Engineer: What is the target, and where does the binder sit?

Analyst: It is ArdR, a bacterial antirestriction protein, or possibly one domain of it. The site is a patch of strands bearing aromatic and lysine side chains, together with nearby helices and polar loops.

Engineer: Here is the target sequence: MDKIIKLNKLIKIAERWRKVNKEYEAGVVLIWGSKAYGWKDQLRDPHQERPGAIAVDAAGQVFEAQGGDDYNGAKCWIRMKDSGVVN

The starting binder is this nanobody: DVQLVESGGGLVQPGGSLRLSCAYSGSISSRPVMDWYRQAPGKERELVAGIYSGISTGADSTNYADSVKGRFTISRDSAKNTVYLQMNSLKPEDTAVYYCNAFDPWSSDPGEYWGQGTQVTVSS

The two are predicted to dock like this:
């Protein structure tokens, strides 16, 4: 429940950002906390982002930068799924 | 404690140019995410342009609202802790108070900061 609410908020933040910046319909919107702060043409280069940063793609998939540290950046992007176990 | 000081606003005729500056100082990283917003009378504050750098890169990424793309250019001089908005081919609909916004996701206590704004008026 709480995770689903967080994912929906992040998707809406990205949608609002893209509304102003229509040429950025593809790619990923970068978010920290509740603030969109950047954009990349595709999900790449996790080392440029702080661990805990969020990327939201055009399909509404949400990723979190994980591993690493604040000086070297993150090690990977991990998809955040809202799907629990059905069954 | 963080300070943002905007300058460079003014009155200009349609087709003219202005350059806005935003100097940032205080407890803030050397390359925060910097955005320009504007608010016209009776309208909501809207994002105009932004500039972002990754942790280990020297390159800045920029983005622009559709309404200003091709006319406005955001840039940064990190040595002076200053971000600029070069505004060309100004139109009456660009009339607004322009606000500098800094967001520092790189600090141990990330924060968002706002300047007090600078007025831009485009009128014949």

How do they fit together?

Analyst: All structures and outcomes here are computed predictions, with no experimental testing behind them. Numbering is sequential along each chain, not an antibody scheme. The binder's CDR3 covers target Trp32 and Lys35, its CDR2 reaches from target Tyr37 to Arg50, and its framework meets the stretch from target Trp17 to Tyr24. Each step is compared with the parent sequence, the best design so far.

Engineer: The first step is p.Ile55Gly with p.Phe103Tyr. What happens?

Analyst: It is predicted to weaken binding sharply, leaving no reliable pose. In the parent, CDR2 Ile55 lies against target Gln48, Glu49 and Arg50, and CDR3 Phe103 against target Trp32, Lys35 and Tyr37. Glycine removes a side chain and tyrosine adds a hydroxyl to a packed ring; either could be responsible.

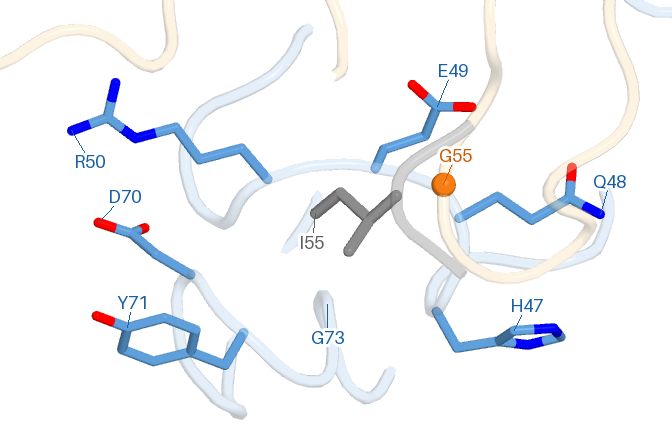
Binder p.Ile55Gly near target Gln48, Glu49 and Arg50, with the old side chain gray, the new residue orange and target residues blue. Only one of the repeated predictions is pictured each time, with dashes for its possible hydrogen bonds; the text goes by what most predictions agree on, which may be fewer bonds.

Engineer: What about p.Tyr52Trp with p.Glu112Asp?

Analyst: Predicted binding weakens greatly, with no dependable placement. CDR2 Tyr52 normally contacts target Leu30, Tyr37 and Gly38 and hydrogen-bonds to Glu49, while CDR3 Glu112 forms a salt bridge with target Lys35. Tryptophan may be too bulky, or aspartate too short.

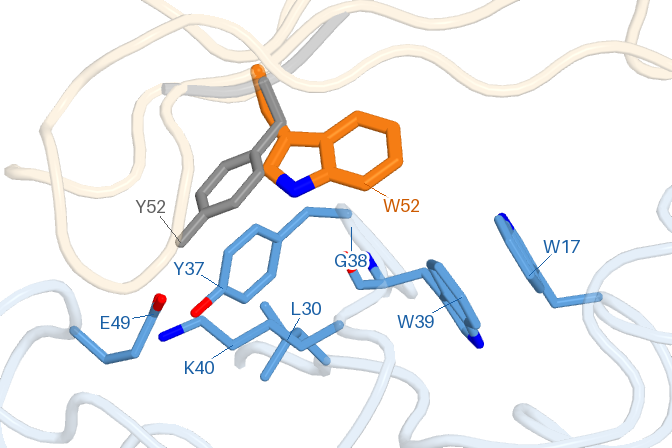
Binder p.Tyr52Trp beside target Leu30, Tyr37 and Glu49.

Engineer: And p.Val33Leu with p.Gly54Asn?

Analyst: These are predicted to weaken binding severely, and the complex becomes uncertain. CDR1 Val33 rests on target Tyr37, where a longer side chain may not fit. CDR2 Gly54 only grazes target Gln48.

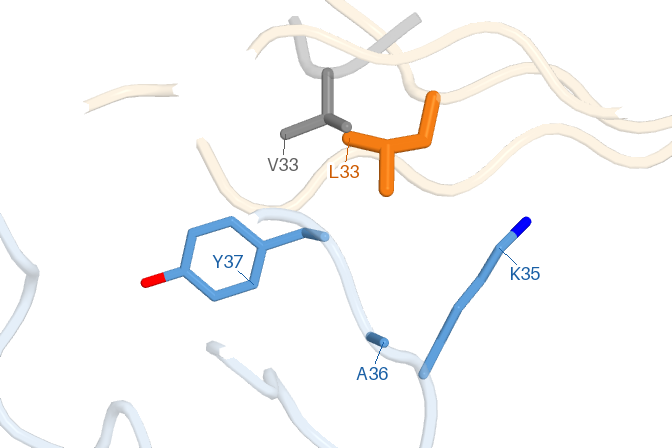
Binder p.Val33Leu near target Lys35, Ala36 and Tyr37.

Engineer: How do p.Gly58His and p.Ser108Asn fare?

Analyst: They are predicted to strengthen binding, and both enter the parent sequence. CDR2 position 58 has no stable target contact before or after. In CDR3, Ser108 brushes target Arg50, and Asn108 brushes Asp70 as well. Framework Asp66 also gains packing against target Asn21. These small differences do not clearly explain the gain.

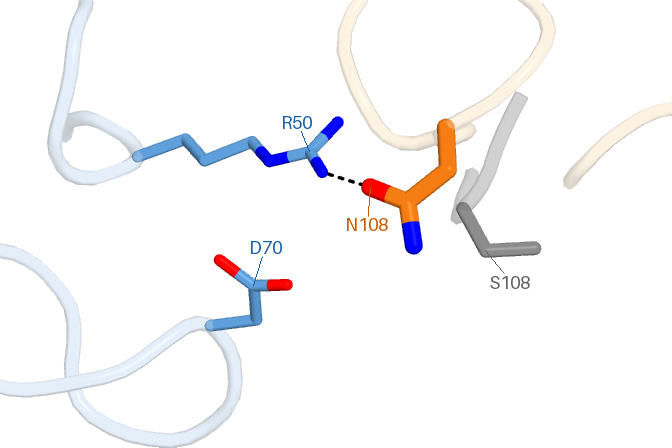
Binder p.Ser108Asn near target Arg50 and Asp70.

Engineer: From that parent, what do p.Val33Ile and p.Pro105Asp do?

Analyst: The prediction is much weaker binding, without a settled pose. Isoleucine enlarges the binder side chain touching target Tyr37. CDR3 Pro105 sits on target Trp32, and its backbone hydrogen-bonds to Arg50. A charged aspartate is plausibly a poor neighbour for that tryptophan.

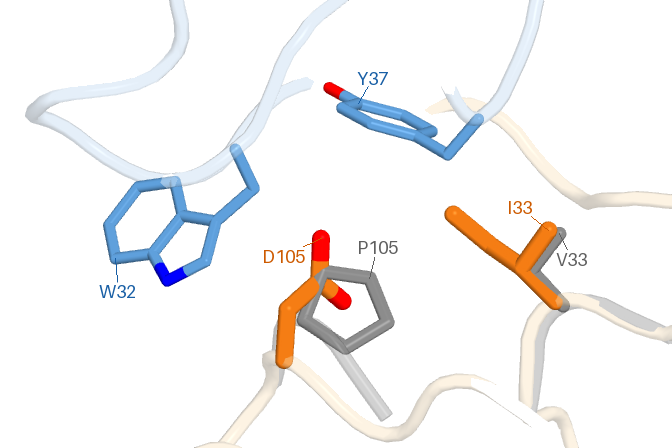
Binder p.Pro105Asp and p.Val33Ile beside target Trp32 and Tyr37.

Engineer: Next is p.Ser56Thr with p.Glu112Ile.

Analyst: That pair is predicted to weaken binding heavily, and no trustworthy complex emerges. CDR2 Ser56 has only glancing contact with target His47 and Asn72. Isoleucine at binder position 112 cannot form the salt bridge with target Lys35, which seems the likelier cost.

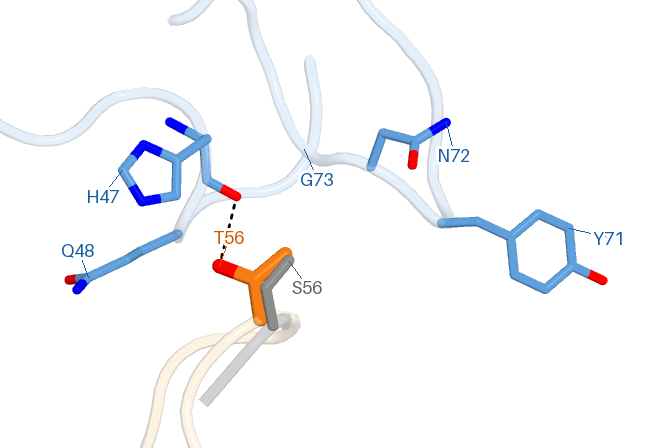
Binder p.Ser56Thr near target His47, Gln48 and Asn72.

Engineer: What follows from p.Asp35Trp with p.Pro105Asn?

Analyst: A large predicted weakening, with the binder's position unresolved. CDR1 Asp35 forms a salt bridge with target Lys35, and tryptophan could crowd that spot. Asparagine at binder position 105 would put a polar group against target Trp32.

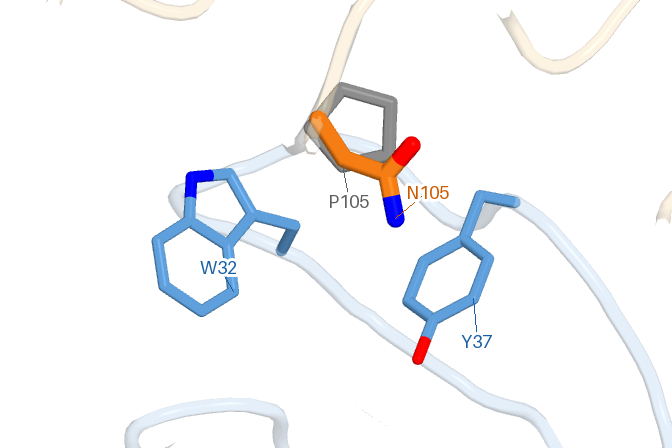
Binder p.Pro105Asn beside target Trp32 and Tyr37.

Engineer: And p.Asp35Glu with p.Tyr52Phe?

Analyst: Though conservative, they are predicted to weaken binding greatly and give no reliable pose. Glutamate keeps the charge facing target Lys35 but is longer. Phenylalanine lacks the hydroxyl that presumably bonds to target Glu49. Their effects cannot be separated.

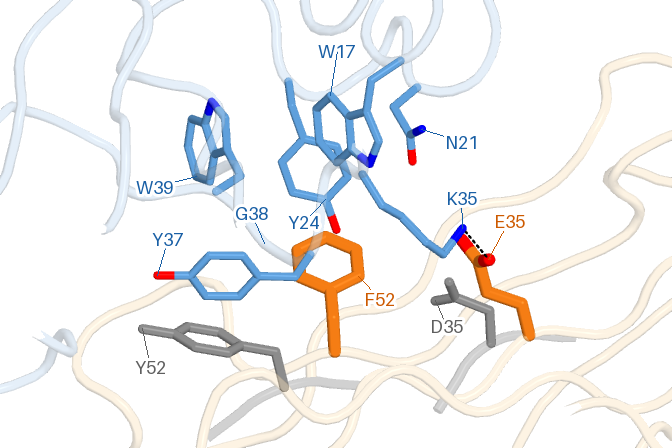
Binder p.Tyr52Phe and p.Asp35Glu near target Lys35, Tyr37 and Gly38.

Engineer: What about p.Val33Ile with p.Pro110Met?

Analyst: Modelled binding is far weaker, and the placement is uncertain. CDR3 Pro110 lies on target Trp32, and methionine may loosen the loop there. The extra bulk beside target Tyr37 is also suspect.

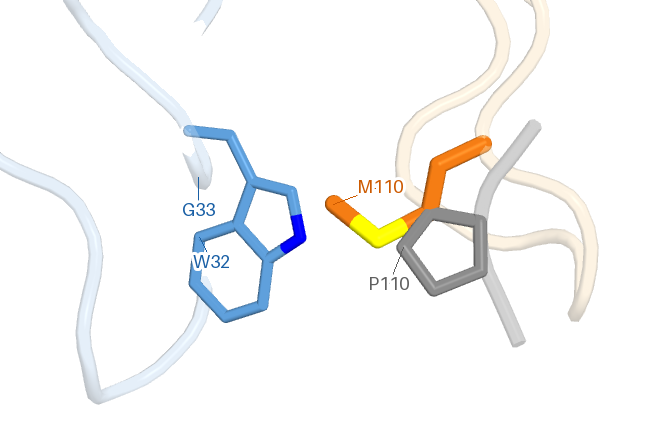
Binder p.Pro110Met near target Trp32 and Gly33.

Engineer: How about p.Val33Pro with p.Glu112Asp?

Analyst: This step is predicted to weaken binding sharply, leaving no convincing arrangement. Proline could distort the binder's backbone next to target Tyr37, while aspartate may fall short of target Lys35.

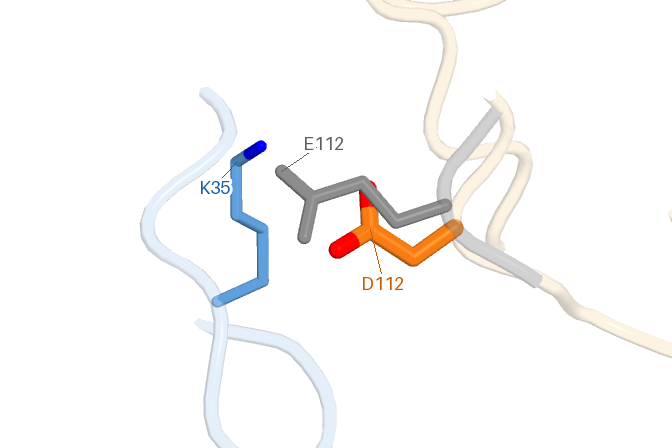
Binder p.Glu112Asp beside target Lys35.

Engineer: What do p.Tyr52His and p.Ile55Leu do?

Analyst: Together they are predicted to weaken binding severely, with no dependable pose. Histidine has less reach than tyrosine toward target Glu49. Leucine branches differently from isoleucine, which could disturb the packing or the backbone-to-backbone hydrogen bond with target Gln48.

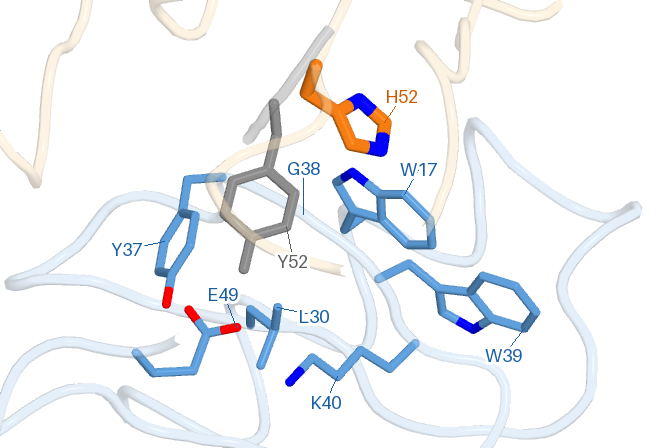
Binder p.Tyr52His among target Leu30, Tyr37 and Glu49.

Engineer: And p.Val33Leu with p.Asn108Pro?

Analyst: Predicted binding drops steeply, and the complex is unresolved. Binder Asn108 only skims target Arg50 and Asp70, though proline could reshape CDR3. Leucine beside target Tyr37 has now appeared with different partners and the same result, which suggests a tight space without proving it.

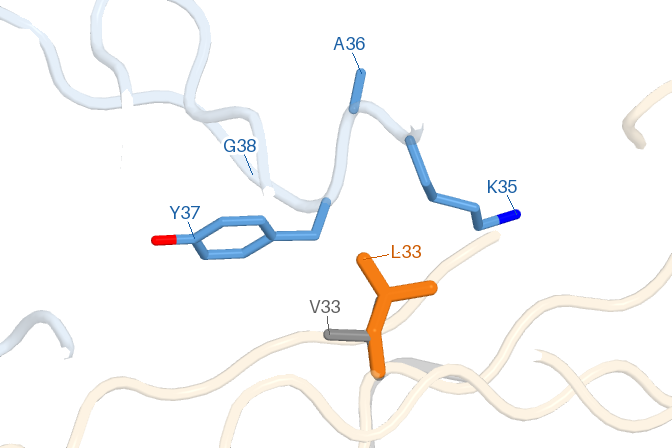
Binder p.Val33Leu near target Ala36, Tyr37 and Gly38.

Engineer: Next is p.Tyr52Arg with p.Ile55Met.

Analyst: They are predicted to weaken binding greatly, with no settled placement. Arginine might pair with target Glu49, but it gives up the ring that meets target Leu30 and Tyr37. Flexible methionine may fit less snugly along target Gln48 to Arg50.

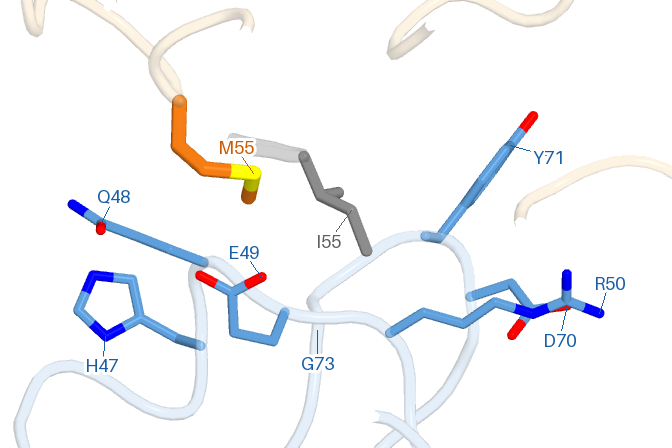
Binder p.Ile55Met beside target Gln48, Glu49 and Arg50.

Engineer: What comes of p.Ser56Gly with p.Pro105Ile?

Analyst: Stronger predicted binding, so both join the parent sequence. Binder Ile105 keeps proline's contact with target Trp32 and the backbone hydrogen bond to Arg50, and it also reaches target Tyr37. Gly56 gives up serine's faint contacts, and binder Ile55 stops packing against target Arg50. Extra nonpolar contact between the aromatic rings is a plausible explanation, consistent with the polar replacements at 105, although glycine may contribute.

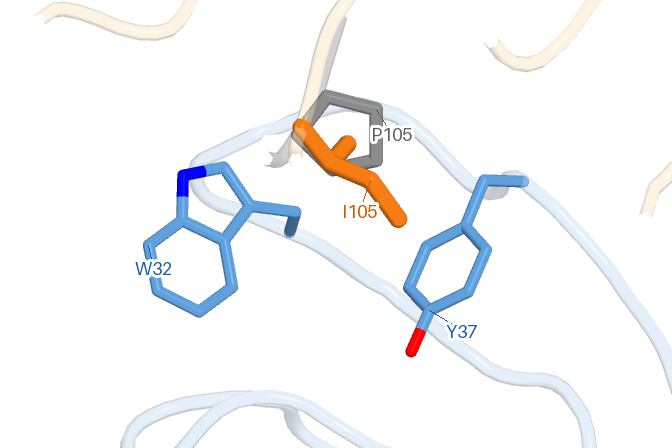
Binder p.Pro105Ile beside target Trp32 and Tyr37.

Engineer: On that background, what about p.Asp35Ser with p.Phe103Asn?

Analyst: They are predicted to weaken binding substantially, and the binder shifts. Ser35 has no stable contact, while Asn103 merely grazes target Ala36 instead of covering Trp32, Lys35 and Tyr37. The binder also loses hydrogen bonds from framework Tyr37 to target Lys35 and from Ile55 to target Gln48, and its Glu46 approaches the like-charged target Glu23. Losing the phenyl ring may remove an anchor.

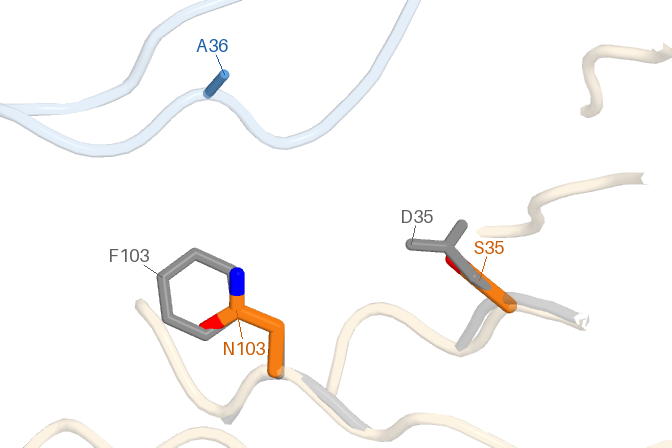
Binder p.Phe103Asn and p.Asp35Ser, shown with target Ala36.

Engineer: And p.Tyr52Leu with p.Pro110Val?

Analyst: Here the pose moves and predicted binding weakens greatly. Val110 still touches target Trp32, but Leu52 trades target Leu30, Tyr37 and the Glu49 hydrogen bond for contact with Lys40. Binder Asp35 and Tyr37 both lose their bonds to target Lys35, and new contacts elsewhere apparently fail to compensate. I infer that Tyr52 helps orient the binder.

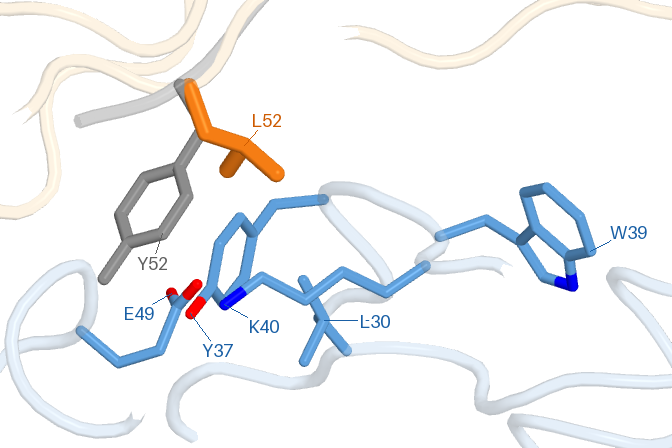
Binder p.Tyr52Leu near target Leu30, Tyr37, Lys40 and Glu49.

Engineer: How do p.Asp35Leu and p.Gly54Tyr fare?

Analyst: They are predicted to strengthen binding and are carried forward. Leu35 gives up the salt bridge and only brushes target Lys35, while Tyr54 packs against target Gln48, which glycine just grazed. Binder Tyr52 gains packing on target Glu49, and Ile55 on target Arg50 and Asn72. Binder Thr57 loses its contact with target Gln48, as does Phe103 with target Tyr37.

Better CDR2 packing may explain the gain, but neither mutation appears alone. The Asp35 salt bridge is dispensable in this combination, so its loss need not explain the earlier results at that position.

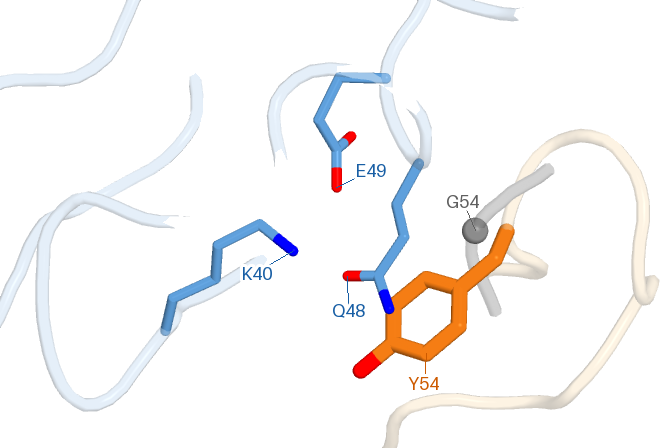
Binder p.Gly54Tyr near target Lys40, Gln48 and Glu49.

Engineer: What about p.Ile105Asp with p.Glu112Trp?

Analyst: Much weaker binding is predicted, with no reliable complex. Aspartate puts a charge where isoleucine meets target Trp32 and Tyr37, and tryptophan removes the remaining salt bridge to target Lys35. Either could be costly.

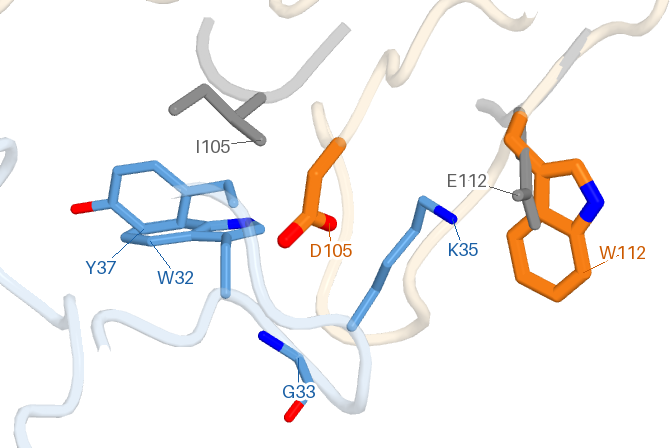
Binder p.Ile105Asp and p.Glu112Trp near target Trp32, Lys35 and Tyr37.

Engineer: And p.Tyr52Asn with p.Trp106Asp?

Analyst: This pair is predicted to weaken binding severely, leaving the pose undetermined. Asparagine is probably too small to span target Leu30, Tyr37 and Glu49. CDR3 Trp106 lies against target Arg50; aspartate offers a complementary charge but loses that broad surface.

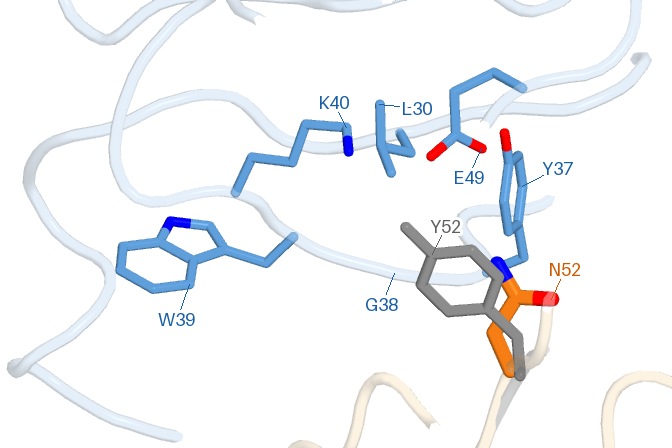
Binder p.Tyr52Asn among target Leu30, Tyr37 and Glu49.

Engineer: Which design comes out best overall?

Analyst: The one carrying p.Asp35Leu, p.Gly54Tyr, p.Ser56Gly, p.Gly58His, p.Pro105Ile and p.Ser108Asn. It is predicted to bind far more strongly than the starting nanobody, and its interface is modelled with confidence.

Its sequence is: DVQLVESGGGLVQPGGSLRLSCAYSGSISSRPVMLWYRQAPGKERELVAGIYSYIGTHADSTNYADSVKGRFTISRDSAKNTVYLQMNSLKPEDTAVYYCNAFDIWSNDPGEYWGQGTQVTVSS

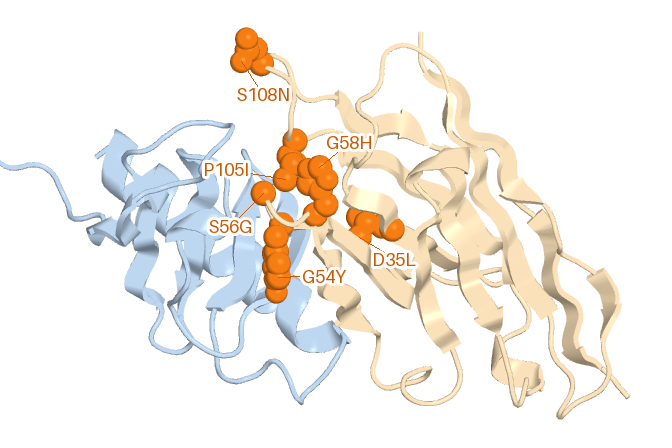
The whole final complex, with the target pale blue, the binder pale orange and side chains that differ from the start as orange spheres.

Engineer: So what does this target want from a binder?

Analyst: The predictions favor nonpolar cover for target Trp32 and Tyr37, supplied by binder Val33, Phe103, Ile105 and Pro110. At target Lys35 they favor a long acidic side chain, binder Glu112, with a hydrogen bond from binder Tyr37. Binder position 35 can be leucine.

Along target Gln48 to Arg50, they favor binder Tyr52 for its ring and its hydrogen bond to Glu49, Tyr54 and Trp106 for broad packing, and branched Ile55. Backbone hydrogen bonds from binder positions 55, 105 and 107 secure this stretch. The framework takes part too: binder Leu47, Asn63, Tyr64 and Asp66 meet the region from target Trp17 to Tyr24, and binder Lys69 pairs with target Glu23.

Since the mutations come in pairs, warnings about single positions are inferences. Still, the predictions argue against polar side chains at binder positions 103 and 105, and against replacing binder Val33, Tyr52, Ile55, Pro110 or Glu112, even with similar residues. They favor keeping those anchors and adding packing beside them.